# A nanobody against the RNA-binding protein YhbY

The starting design is a 120-residue nanobody (VHH) that lies across an exposed strand of YhbY, a ribosome assembly RNA-binding protein from Eubacteriales. Structures and outcomes here all come from computation, with no measured affinities behind them.

Target: MLNSKQRAYLMKMASSISPIFQIGKSSLTSEIIEAVDAALEKRELIKISVLKNCADDPKELSEMIAERTRSQVVQVIGKKIVLFRVSKKKPVIELPKT

Starting nanobody: QVQLQESGGGLVQPGGSLRLSCAASGSTSSINSMGWYRQAPGKQREQVATIYSVGIINYADSVKGRFTISRDNAKNTVYLQMNSLKPEDTAVYYCNAKTEISRYHLESSWGQGTQVTVSS

This is the structural model for those sequences.
């Protein structure tokens, strides 16, 4: 679980991160879950955009994705979802302690 | 750096078909996605179709079912097959590639554009 200091750290880091792909009208599929899982392992922190023609609410999508990928939702702003998960093979992001 | 070369635009009657091609050269191993955008006079550039290296494909609602994006991985080339063309599809079509310049940052490269005109 992320505390408020760790969440703020990740939010600041994510402000400049490019979205890596988009969720469109077909919404959440097993292919998207697999792609998110691989991206989290590679990058630990990712941003996904939701196209305006996607009928599903970005906040609800973020919660479903986090559950399926065992990741944390860092933030949802408008049509952008930020997710975090520590890599098993090559952790890079060091969260602040205290 | 990635360079993009588009081809396949032209003039076609309503109901007709065109196939656009976009060949990428340069540092192609870092490509995250390729696709097409279009811009009609007086309108904002809009996404038409995007194919991600991970296999995800997105289409604009206005073209879904009529347009098909595909990729030839060996040639680093994407194709846009445009069927059942309508006057509303008239625009300059731009190829786009997004490449990784770092772990968290992507950079866009754009082609020069190719004109598609659908009129009777």
């Amino acid at each position: 679980m992320l505390n408020s200091k760790q969440r703020a750290y990740l939010m600041k880091m994510a402000s400049s991160i490019s979205p890596i792909f988009q969720i469109g009208k077909s919404s959440l599929t097993s292919e998207i879950i697999e792609a998110v899982d691989a991206a989290l392992e590679k990058r630990e922190l990712i941003k996904i955009s939701v196209l305006k023609n996607c009928a599903d609410d970005p906040k609800e999508l973020s919660e479903m994705i986090a559950e399926r990928t065992r990741s944390q939702v860092v933030q949802v702003i408008g049509k952008k979802i930020v997710l975090f998960r520590v890599s098993k093979k090559k952790p890079v992001i060091e969260l602040p302690k205290t | 750096q990635v360079q993009l070369q588009e081809s396949g635009g032209g003039l076609v009657q309503p109901g007709g078909s065109l196939r656009l091609s976009c060949a990428a050269s340069g540092s192609t191993s870092s490509i995250n996605s390729m696709g097409w955008y279009r811009q009609a006079p007086g309108k904002q550039r809009e996404q038409v179709a995007t194919i991600y290296s991970v296999g995800i494909i997105n289409y604009a609602d206005s073209v879904k079912g009529r347009f098909t994006i595909s990729r030839d991985n060996a040639k680093n080339t994407v194709y846009l097959q445009m069927n059942s063309l309508k006057p509303e599809d008239t625009a300059v079509y731009y190829c786009n590639a997004k490449t990784e310049i770092s772990r968290y940052h992507l950079e866009s490269s754009w082609g020069q554009g190719t004109q598609v005109t659908v009129s009777s």

Numbering runs sequentially along each chain, with no antibody scheme. Target residues are labelled as such, and all others are the binder's.

In CDR2, Y52 rests on target F21 and hydrogen-bonds to target Q22, while V54 and I56 lean on the helix carrying target I32 and A35. In CDR3, E100 forms salt bridges with target K42 and R43, and Y104 lies against target M13, I17 and L45. The best design so far, from which each variant is made, is called the parent sequence.

## The CDR2 and CDR3 contacts

Y52L with Y104A is predicted to make the nanobody bind far worse. No reliable pose emerges. The pair removes the rings covering target F21 and the patch around target I17, and the smaller side chains probably cannot fill in.

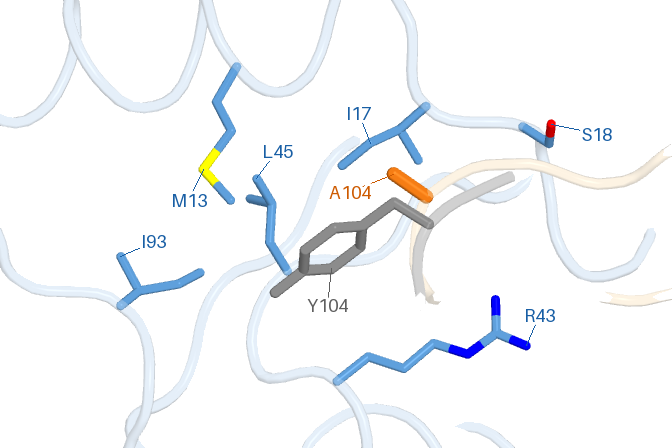
Y104A in the parent's pose near target M13, I17 and L45, with the old side chain gray, the new one orange and target residues blue. The close-ups each come from a single predicted structure, whose polar contacts are dashed; only those that persist from model to model count as bonds in the text.

The computed call for Y52G with H105I is a large loss, again without a settled pose. Glycine leaves nothing to cover target F21, and isoleucine has no polar group to take over histidine's hydrogen bond to the backbone of target S16.

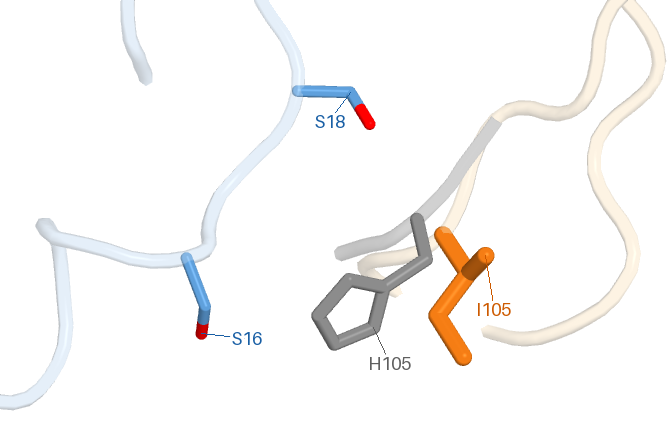
H105I in the parent's pose beside target S16 and S18.

N58G with Y104N is worth a look, because it sharply impairs predicted binding. The model cannot place this variant with confidence. In the parent, N58 touches target L51 and bonds to the backbone of target Q22. Glycine probably gives up both, and asparagine is a small, polar substitute for the Y104 ring.

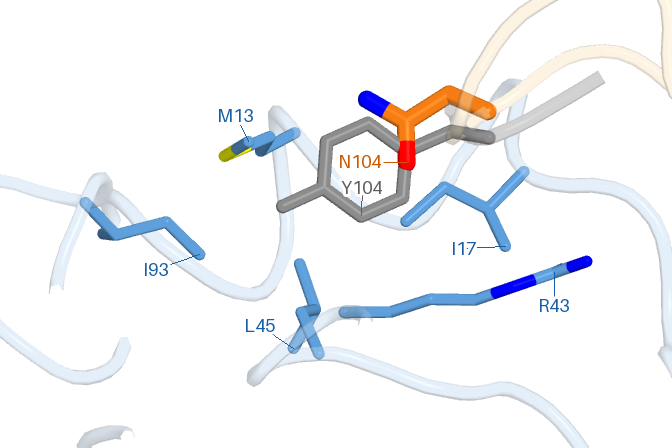
Y104N in the parent's pose near target M13, I17 and L45.

## CDR2 along the target helix

With I56A and I57T, the modelled interface is likely better than the parent's. I56 lay against target F21, I32 and A35, whereas alanine sits by target E31 and I32. T57 grazes that same pair, where I57 had no lasting contact.

Less bulk may let the loop settle differently. Y52 now reaches target I32, and framework Y37 and Q44 gain hydrogen bonds to target Q22 and K52, respectively. Q47 and Y52 lose their bonds to the target Q22 side chain. Both edits enter the parent sequence.

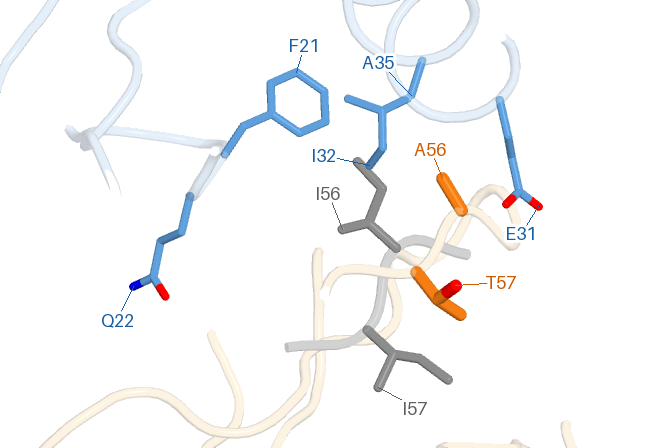
I56A and I57T near target F21, E31, I32 and A35.

Y52N with A56R makes the nanobody a much poorer binder in the prediction. It docks differently, with N52 holding no steady contact and R56 forming a salt bridge to target E63. Losing the ring, crowding a long charged side chain against the helix, or both could dislodge CDR2.

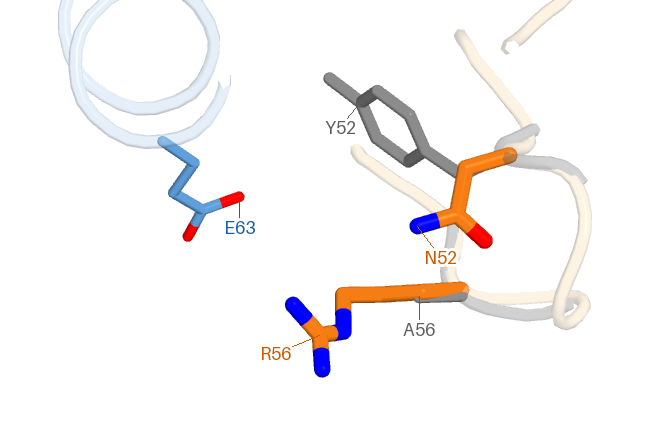
Y52N and A56R near target E63, with the old binder overlaid on the new pose.

For Y52F with G55N, the predicted call is a heavy loss, with no dependable pose. Phenylalanine keeps the ring but lacks the hydroxyl that presumably bonds to the backbone of target Q22. G55 only brushes target E31, yet its backbone flexibility could matter to the turn.

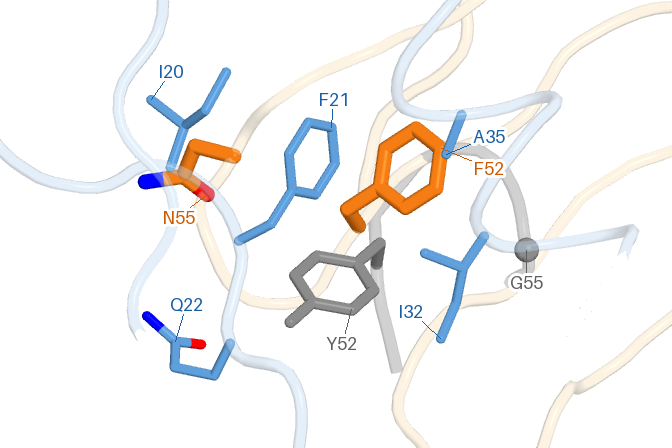
Y52F and G55N near target F21, Q22 and I32.

A56I with L106I merits a look, as it greatly weakens expected binding. The pose is uncertain. Isoleucine at 56 restores bulk that the starting design tolerated, while branching next to the backbone at 106 may disturb leucine's fit against target S18 and I20. The contacts do not explain so large a drop.

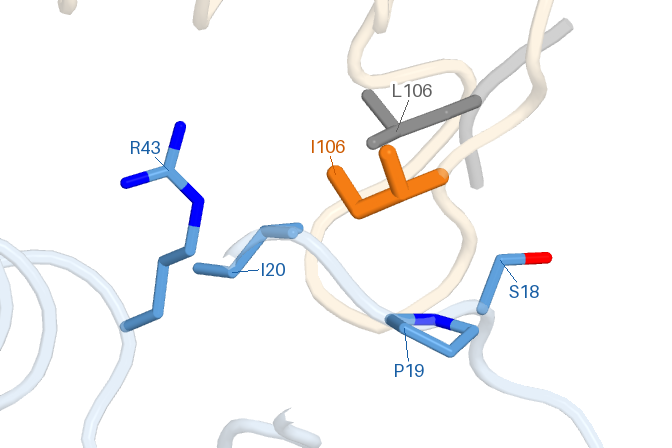
L106I beside target S18, P19 and I20.

## CDR3 beside the target loop

With Y104K and L106P, the predicted interface is likely far worse than the parent's, and no convincing pose appears. Lysine brings a positive charge to a largely nonpolar patch bordered by target R43. Proline lacks a backbone NH and could break the hydrogen bond from L106 to target S18.

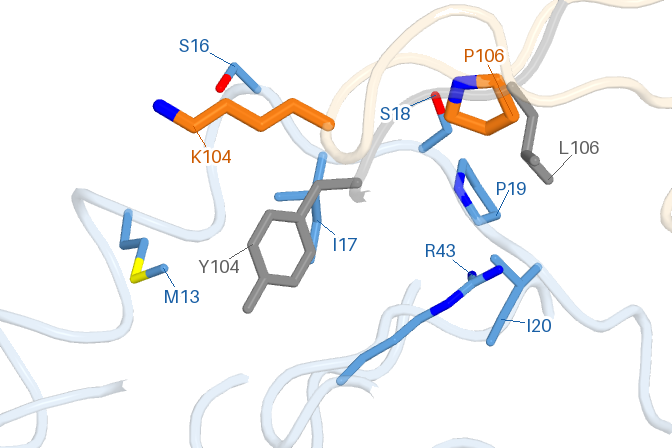
Y104K and L106P in the parent's pose near target I17, S18, I20 and R43.

T57S with R103Q leaves the nanobody binding about the same, by prediction. Serine skims target E31 and I32 as threonine did. R103's bond to the backbone of target K42 gives way to one from the Q103 backbone to target R43. N58 also trades its bond to target S27 for packing on target S27 and I32. These exchanges may roughly cancel, and neither edit is kept.

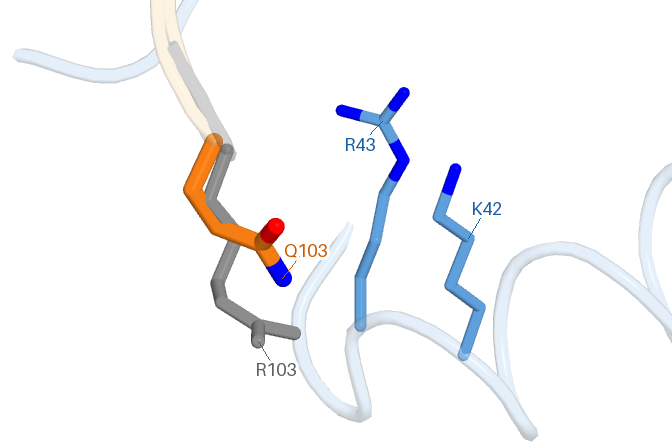
R103Q beside target K42 and R43.

## CDR1 and the flanks of CDR2

The computed call for N32F with V54T is a gain. In the parent, N32 hardly reaches target I20 and R43, but phenylalanine lies against target I20 and F21. Threonine, similar in shape to valine, keeps the contact with target A35. Covering more nonpolar strand surface is the likely benefit, though the edits are not tested apart. Both join the parent sequence.

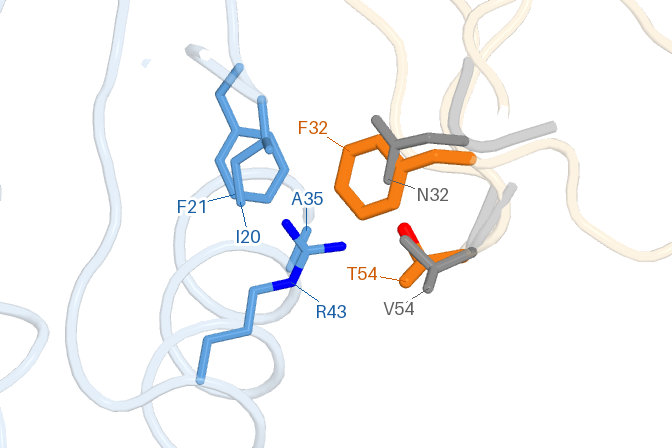
N32F and V54T near target I20, F21 and A35.

Y52M with Y59S deserves a look, because it severely impairs modelled binding. The nanobody moves to another pose, with M52 against target E60 and M64 and S59 making no stable contact. Y59 only grazed target L51, so losing the Y52 ring and hydroxyl seems the likelier cause.

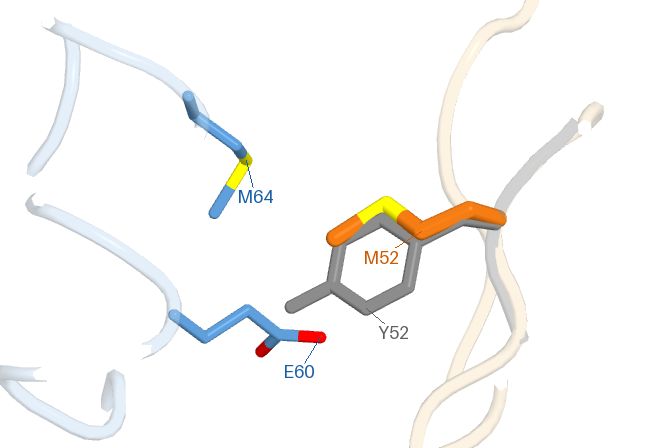
Y52M near target E60 and M64, with the old binder overlaid on the new pose.

With Y59F and Y104G, the computed interface is likely much worse than the parent's. In a different pose, F59 has no steady partner and G104 just brushes target L28 and M64. Removing a hydroxyl at 59 looks minor beside stripping away the ring that covered target M13, I17, R43 and L45.

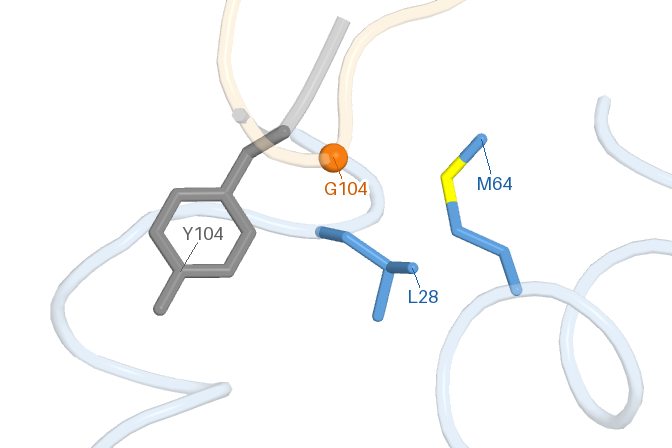
Y104G near target L28 and M64, with the old binder overlaid on the new pose.

T54N with T57A is predicted to make the nanobody bind much less well. The pose changes, with N54 bonding to target Y9 and A57 out of steady contact. Asparagine may suit target A35 less than branched valine or threonine, but the parent's modest contacts here do not fully explain the result.

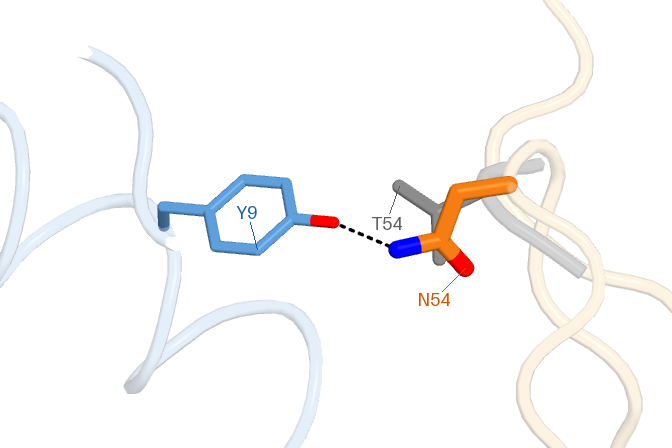
T54N near target Y9, with the old binder overlaid on the new pose.

## The two ends of the target strand

For N58M with H105N, the predicted call is a gain. N58 hydrogen-bonded to target S27 and the backbone of target Q22. Methionine instead nestles among target I23, S27, I32 and L51, a mostly nonpolar cluster that plausibly suits its flexible side chain. N105 keeps histidine's bond to the backbone of target S16 and adds one to that of target S18.

CDR3 also rearranges. R103 gains contacts with target R43 and a salt bridge to target E44, while Y104 loses its hydrogen bonds to target S18 and R43 and its packing on target L45. Both edits pass into the parent sequence, and their shares of the gain are unknown.

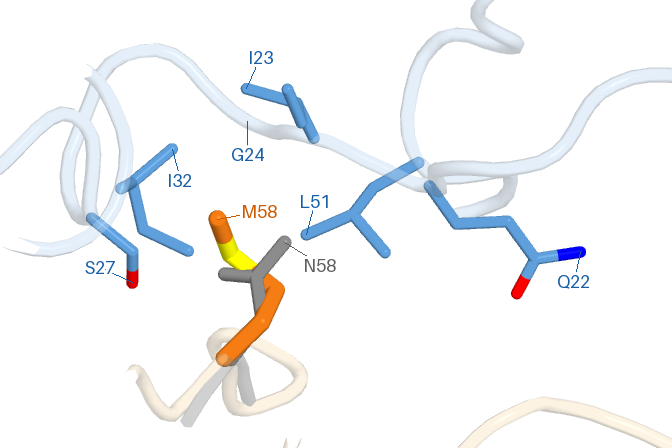
N58M among target I23, S27, I32 and L51.

Y52R with G55D is worth noting, because it strongly impairs expected binding. In a new pose, R52 forms salt bridges with target E63 and E67, while D55, like G55, has no lasting contact. Arginine's charge probably fits poorly on the nonpolar surface of target F21 and I32.

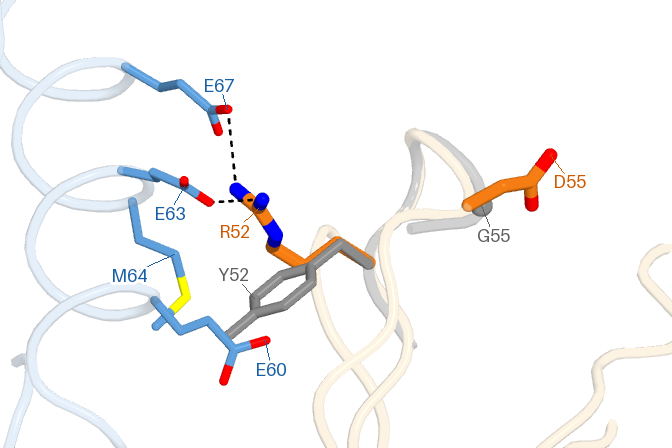
Y52R and G55D near target E63 and E67, with the old binder overlaid on the new pose.

With M58N and R103P, the modelled interface is likely far worse than the parent's. The pose shifts, taking N58 to target I17 and the P103 backbone to target K12, and Y52 leaves target I32. Asparagine at 58 served in earlier parents, so suspicion falls more on proline, which stiffens CDR3 and removes the salt bridge to target E44.

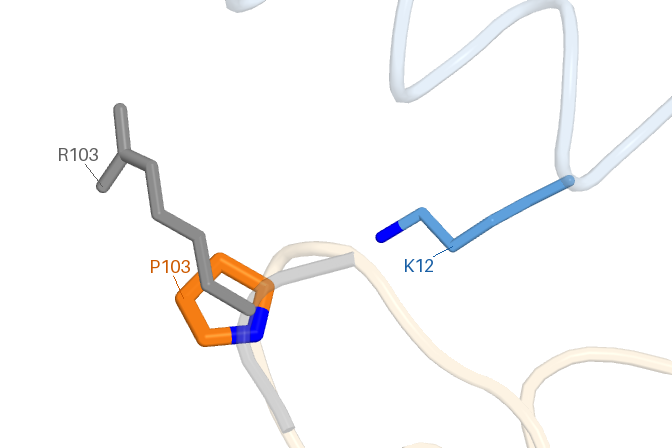
R103P near target K12, with the old binder overlaid on the new pose.

## The whole interface

The best design carries N32F, V54T, I56A, I57T, N58M and H105N. It has a confidently modelled interface and is predicted to bind far better than the start.

Final nanobody: QVQLQESGGGLVQPGGSLRLSCAASGSTSSIFSMGWYRQAPGKQREQVATIYSTGATMYADSVKGRFTISRDNAKNTVYLQMNSLKPEDTAVYYCNAKTEISRYNLESSWGQGTQVTVSS

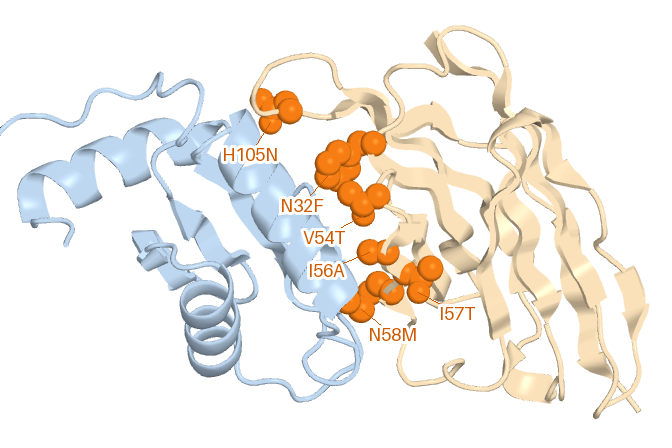
The final complex, with the target pale blue, the binder pale orange and side chains that differ from the start as orange spheres.

The predictions favor nonpolar cover along the target strand: phenylalanine at 32 on target I20 and F21, tyrosine at 52 on target F21 and I32, and methionine at 58 by target I23 and L51. Tyrosine is also favored at 104, over target M13 and I17. Every variant replacing Y52 or Y104 fares far worse, although each carries a second edit.

Along the target helix, the favored designs have valine or threonine at 54, glycine at 55, alanine at 56 and threonine or serine at 57. Polar residues complete the rim, with E100 facing target K42 and R43, R103 reaching target E44, and N105 bonding to the backbone of target S16 and S18.

The predictions argue against losing either tyrosine, placing charge on the nonpolar patches, adding bulk at 55 or 56, and putting proline at 103 or 106.